Researcher: The starting design is a 71-residue minibinder against an LpdD-like chaperone-like domain-containing protein from Vibrio.

Target: MKYELTTIRDTKITLSVCVAGDDLSLTLYGGEKGHIGAVTLGYAHNGKVNYETLSVPEHKEHFLTRNLIEYVVPQYAKTCVISCGIHWDNITQDEIEQSVQDSIKLVSRYLNDLENTLQ

Starting binder: NEVEDDPDGYKIVVEYFEEDGKKYIEMSLYDKDGKVLKRFKMPADADPVEMKMAMHYLRKKAEEVKAAAAQ

Predicted structure:
């Protein structure tokens, strides 16, 4: 299942969703050149959210994947993995802020669909 | 408008405004010196889940910056 939106510089970002029972595997990618810069695995254990993040050197997606995991787990999934690779060359601070906001918007569209189907 | 602050002087300010007949929300994270660290702008009728996720992002960013400054 895929969600898509147009963000800075008229480029696309995509959320690909794989459901595994109560668990989610999410891939967030796009921009001018798609690649994977970070992955975060999160899970609920003993009433706490635990996570591990691996990052490719020189990439900053680890904050975004960690932040998304902390919101998604445990409310929307008991275990979730999020891979992220979103890149633009010479990105400005304003463009970074807009791209982060649009990434959040994209994931929120999926989470809204989940909330609507749980009734 | 709304203000969320903490004991270390970091603030998240939510401001409502109007441009060209459309209403917007601006969410800003300020450090203790009043410098903007991060800012989001969205329509005032944006999805509630998006707004909650944006606020969560700003809270976690504040925690990250405070932890780095304490080192």
């Amino acid at each position: 299942m895929k969600y898509e939106l147009t963000t800075i510089r008229d480029t696309k970002i995509t959320l690909s969703v794989c459901v595994a029972g109560d668990d989610l595997s999410l891939t967030l990618y796009g921009g001018e050149k798609g690649h994977i810069g970070a992955v975060t695995l999160g899970y609920a254990h003993n009433g706490k959210v635990n996570y591990e993040t691996l990052s490719v050197p020189e990439h900053k997606e680890h904050f975004l994947t960690r932040n998304l995991i902390e919101y998604v787990v445990p409310q929307y999934a008991k275990t979730c993995v999020i891979s992220c690779g979103i890149h633009w060359d010479n990105i400005t601070q304003d463009e970074i802020e807009q791209s982060v906001q649009d990434s959040i918007k994209l994931v929120s569209r999926y989470l809204n669909d989940l909330e609507n189907t749980l009734q | 408008n709304e203000v969320e602050d903490d004991p270390d002087g970091y603030k998240i300010v939510v401001e409502y405004f109007e441009e060209d007949g459309k209403k917007y929300i601006e969410m800003s994270l300020y450090d203790k010196d009043g410098k903007v660290l991060k800012r989001f702008k969205m329509p005032a009728d944006a999805d509630p889940v998006e707004m909650k996720m944006a606020m969560h992002y700003l809270r976690k960013k504040a925690e990250e910056v405070k932890a780095a400054a304490a080192q």

How does it sit?

Modeller: The binder's first helix lies across the target's helices, meeting F63, N67, E70, Y71 and a stretch from V100 to N112. Its fourth strand runs beside target E97 and Q101. Every structure and outcome here is computed, not measured. Each variant is built on the incumbent, the best design so far, and compared with it.

Researcher: Binder M53, in the helix, rests against target Y71, I104, V107, S108 and L111. Does M53A improve predicted binding?

Modeller: No, it declines sharply, and no reliable placement emerges. Alanine probably leaves this largely hydrophobic pocket unfilled. M53 stays.

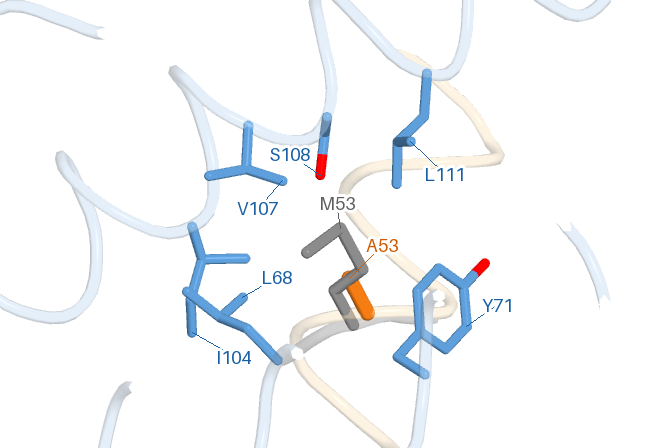
M53A by target Y71, I104, V107 and L111, with the old side chain gray, the new one orange and target residues blue. In every panel, a dashed line is a polar contact in that particular model; the text goes by what most predictions agree on, which may be fewer bonds.

Researcher: Binder V3, in the first strand, has no consistent target contact. Weaker or stronger with V3T?

Modeller: Neither, by prediction, so V3 stays. Threonine also lies outside the interface. Binder D47 loses its hydrogen bond to target N112, at no evident cost.

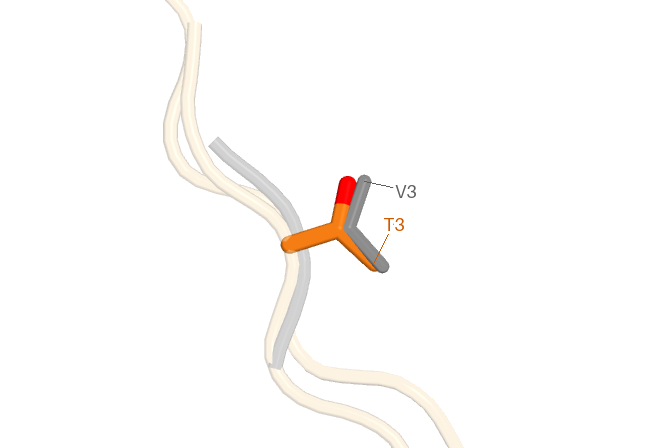
V3T, with no target residue near enough to draw.

Researcher: Binder L37, in the fourth strand, just grazes target E97. How does binding shift with L37R?

Modeller: Predicted binding hardly shifts. Arginine also only grazes E97, apparently too peripheral to exploit the opposite charge. L37 stays.

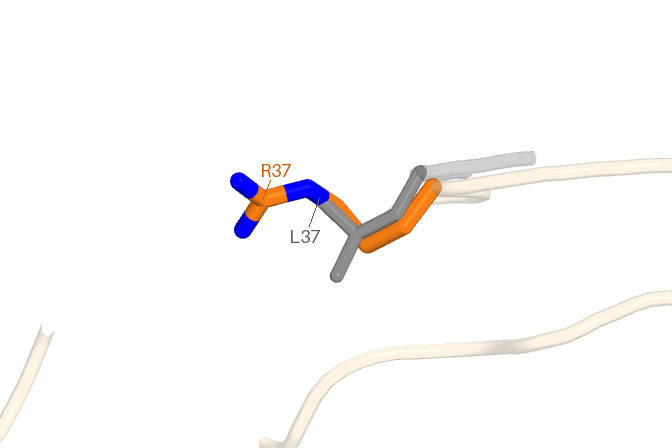
L37R, with no target residue in drawing range.

Researcher: Binder A54, in the helix, lightly touches target I104. Is it true that A54I binds more poorly?

Modeller: No, it is predicted to bind more strongly and becomes the incumbent. Isoleucine settles against target Q101 and I104, and binder F40 gains contact with target E97. The larger hydrophobic side chain likely fills space that alanine leaves open.

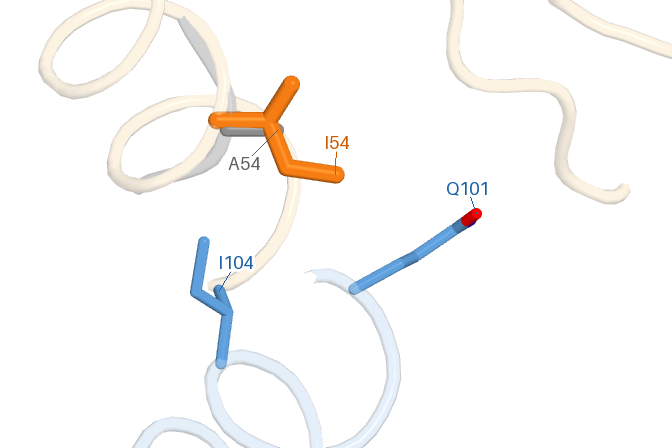
A54I beside target Q101 and I104.

Researcher: Binder V49, in the helix, meets target S108, L111 and N112. Does V49I bring stronger binding?

Modeller: Yes, stronger binding is predicted, and it carries forward. Isoleucine meets the same residues, so the contacts don't explain the gain, though its extra carbon may give a snugger fit.

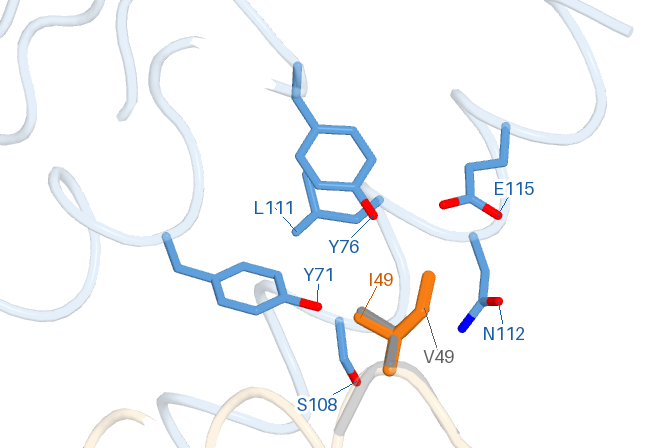
V49I near target S108, L111, N112 and E115.

Researcher: In the binder helix, Y57 lies against target F63, N67, V100 and I104, while K60 touches target F63 and forms a salt bridge with E70. Does Y57R with K60V improve binding?

Modeller: No, predicted binding falls steeply, with no dependable pose. Losing the aromatic ring, losing the salt bridge or putting a β-branched valine in the helix could each contribute. Both replacements are dropped.

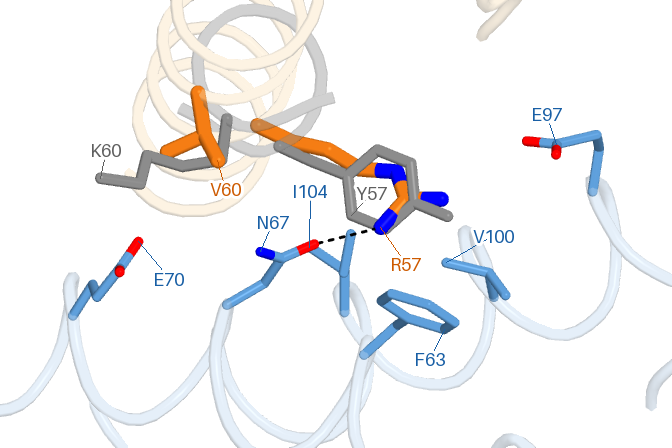
Y57R and K60V near target F63, N67, E70, V100 and I104.

Researcher: Binder R39, in the fourth strand, brushes target E97. Weaker or stronger with R39K?

Modeller: Neither, in the prediction. Lysine keeps the positive charge and the marginal contact, which probably explains the tie. R39 stays.

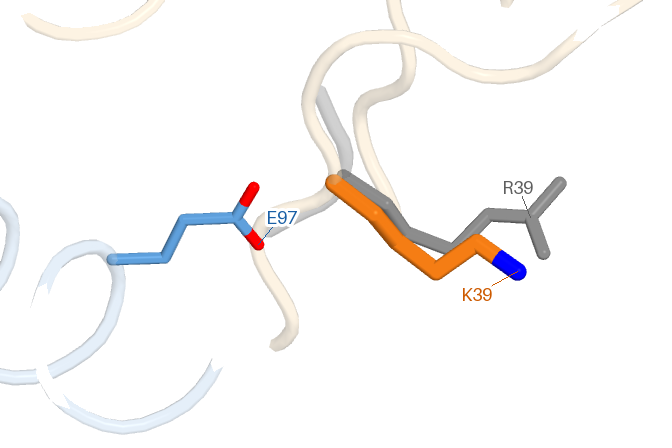
R39K near target E97.

Researcher: In the binder helix, K52 leans on target Y71, and I54 on target Q101 and I104. How does binding shift with K52L and I54V?

Modeller: Predicted binding shifts downward, so neither is kept. Leucine still meets Y71, while valine retains I104 but loses Q101. A shorter side chain at 54 may fill the space less well, but K52L could also be responsible.

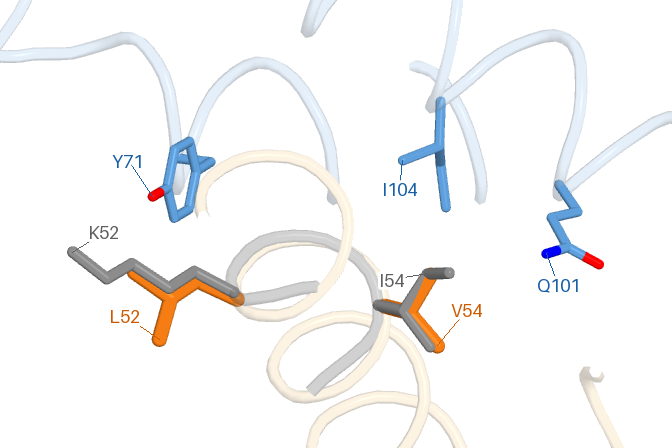
K52L and I54V by target Y71, Q101 and I104.

Researcher: Binder D47, in a loop, hydrogen-bonds to target N112, and K60 touches target F63 and pairs with E70. Does D47S with K60A bind more poorly?

Modeller: No, modelled binding is stronger, and this is the new incumbent. Serine keeps the N112 bond, and alanine still touches F63, without the salt bridge. Binder H56 gains a hydrogen bond to target N67, and binder M53 re-establishes contact with target L111. The helix may seat better, though neither replacement can be credited alone.

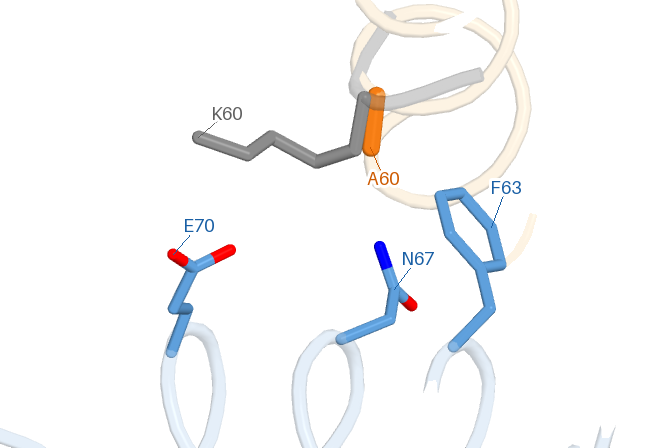
K60A near target F63, N67 and E70.

Researcher: Binder R39 skims target E97, and binder E64, in the helix, contacts target F63. Do R39K and E64Q together strengthen binding?

Modeller: No, predicted binding matches the incumbent, which stands. Both contacts persist. Glutamine is close to glutamate in shape, which may matter more than charge beside F63.

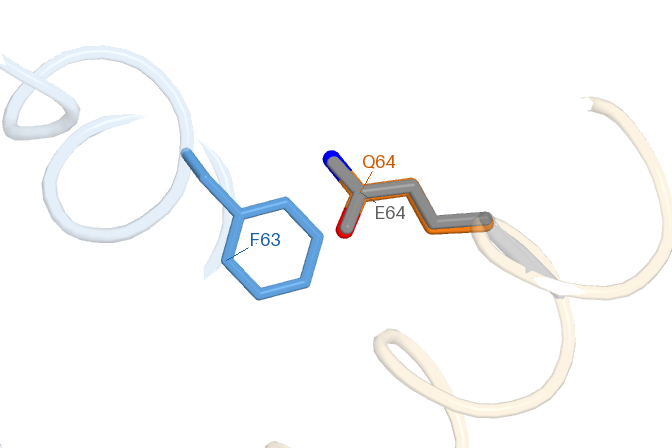
E64Q beside target F63.

Researcher: With binder R39 still at the fringe of target E97, does R39K alone improve on the present incumbent?

Modeller: No, predicted binding is on a par, and R39 remains. Lysine is just as peripheral. The hydrogen bonds from binder S47 to target N112 and binder H56 to target N67 disappear, suggesting neither is decisive.

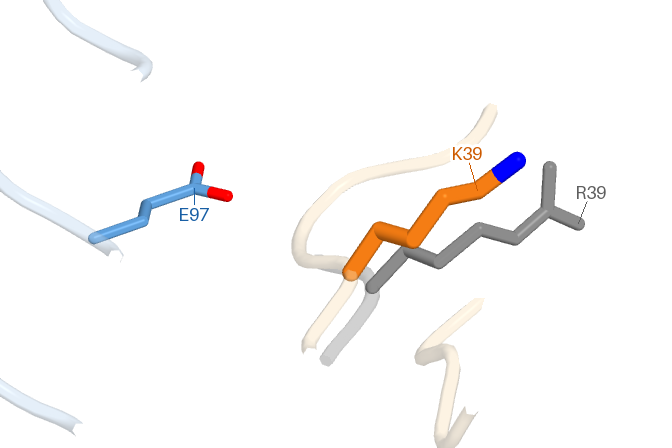
R39K alone, near target E97.

Researcher: Binder Y57 covers target F63, N67, V100 and I104, and binder K61, also in the helix, touches F63. Weaker or stronger with Y57P and K61Q?

Modeller: Far weaker in the prediction, without a trustworthy pose, so both are discarded. Proline removes the aromatic ring and tends to break helices, making it the likelier cause, although K61Q isn't tested separately.

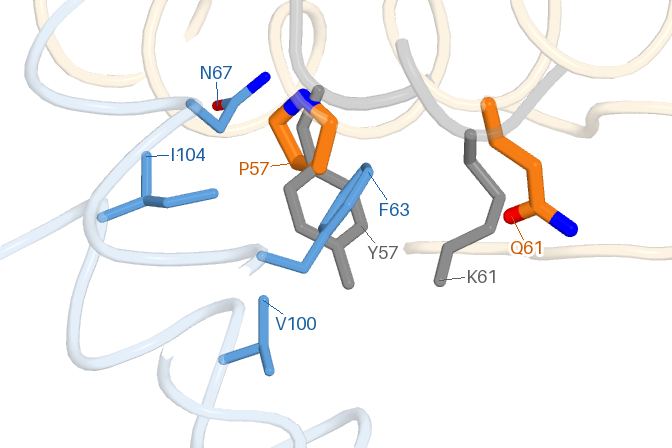
Y57P and K61Q laid onto the earlier design's pose, near target F63, N67, V100 and I104.

Researcher: Binder I49 now reaches target S108, L111, N112 and E115. How does binding shift on reverting with I49V?

Modeller: Predicted binding stays about level, and I49 is retained. Valine loses L111 and E115, and binder S47 loses its bond to target N112. Given the earlier gain, isoleucine's advantage may be small or depend on the surrounding residues.

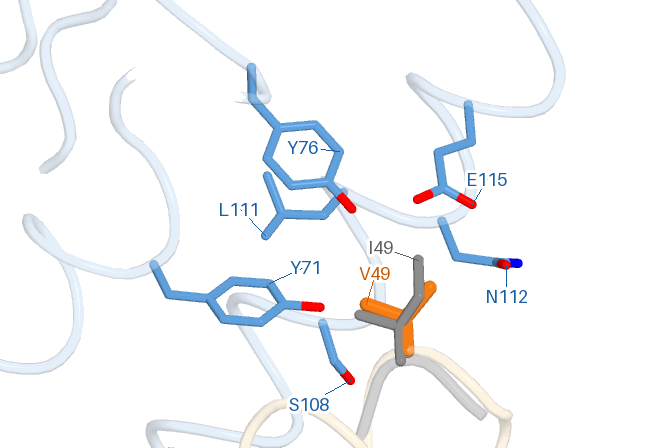
I49V near target S108, L111, N112 and E115.

Researcher: Binder S47 hydrogen-bonds to target N112. Is S47N a poorer binder?

Modeller: No, computed binding is comparable, so serine stays. Asparagine touches target S108 and N112 and hydrogen-bonds to the side chain and backbone of S108. This seems to trade one polar partner for another without net benefit.

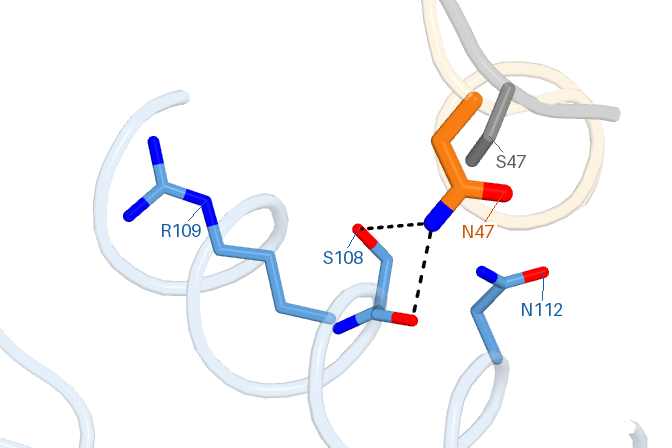
S47N by target S108, R109 and N112.

Researcher: Binder K41, in the fourth strand, bonds through its backbone to target Q101, and binder E50, in the helix, lies against target K105. Does K41R with E50D strengthen binding?

Modeller: No, predicted binding weakens, and the pair is dropped. Arginine preserves the backbone bond, but aspartate only grazes target I104, K105 and S108, and binder M53 loses target L111. Aspartate's shorter reach and poorer helix propensity are plausible causes, though K41R may contribute.

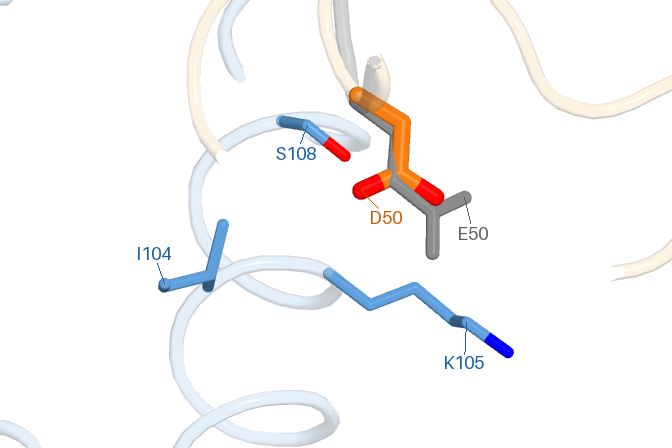
E50D near target I104, K105 and S108.

Researcher: Binder Y57 still spans target F63, N67, V100 and I104. Does Y57R by itself improve binding?

Modeller: No, predicted binding drops heavily, so Y57 stays. Arginine hydrogen-bonds to N67 and touches V100, but gives up F63 and I104. Binder H56 gains a bond to target E70, while binder K38 and F40 lose target E97 and binder M53 loses target L111. The new hydrogen bonds apparently cannot replace a broad ring on this mostly nonpolar patch.

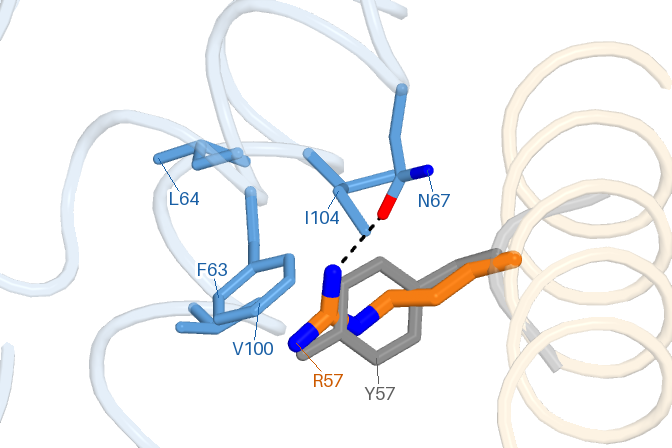
Y57R among target F63, N67, V100 and I104.

Researcher: Back in the loop, binder S47 bonds to target N112. Weaker or stronger with S47E?

Modeller: Neither, as modelled, and S47 remains. Glutamate merely brushes N112, again suggesting that this hydrogen bond is dispensable.

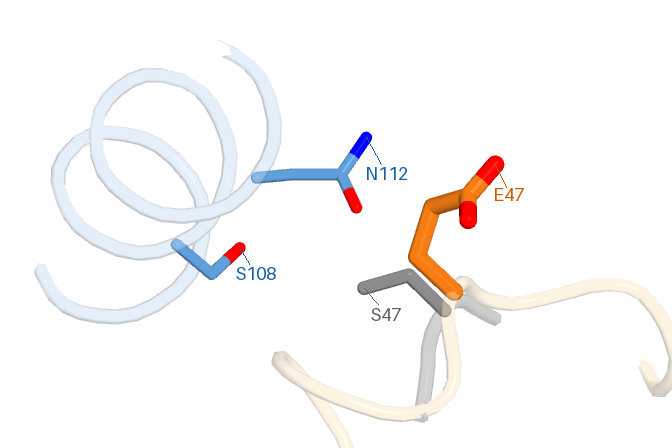
S47E near target S108 and N112.

Researcher: Which design comes out best overall?

Modeller: The one carrying D47S, V49I, A54I and K60A. It is predicted to bind far better than the start, with a confidently modelled interface.

Final binder: NEVEDDPDGYKIVVEYFEEDGKKYIEMSLYDKDGKVLKRFKMPADASPIEMKMIMHYLRAKAEEVKAAAAQ

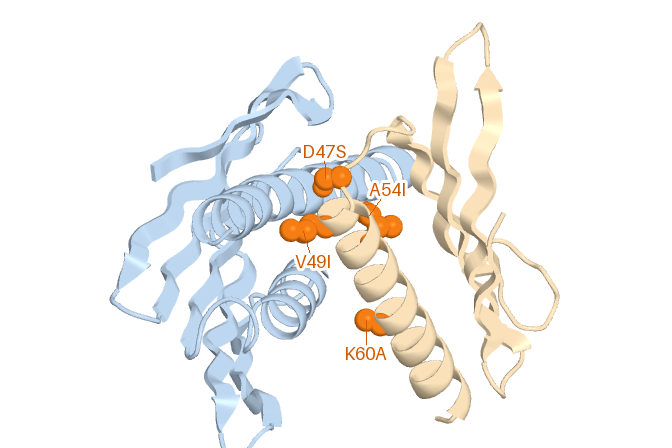
The final complex, with the target pale blue, the binder pale orange and side chains that differ from the start as orange spheres.

Researcher: What does this target want from a binder?

Modeller: The predictions favor a helix with large side chains covering the target's nonpolar surface. Binder M53 fills the pocket around target Y71, I104, V107 and L111, and binder Y57 lays its ring across target F63, V100 and I104. Isoleucine is favored over alanine at binder 54, against target I104, and less certainly over valine at binder 49, near target L111.

Around that core, binder H56 meets target N67, binder E50 meets target K105, and the fourth strand contacts target E97 and Q101. Binder 47 accepts varied polar residues, and 60 can be alanine, with no salt bridge needed. The replacements tried at binder 3, 37, 39 and 64 make little predicted difference.

The predictions argue against alanine at binder 53 and arginine at 57. They also discourage proline at 57 and shortening 50 or 54, though those warnings rest on paired replacements.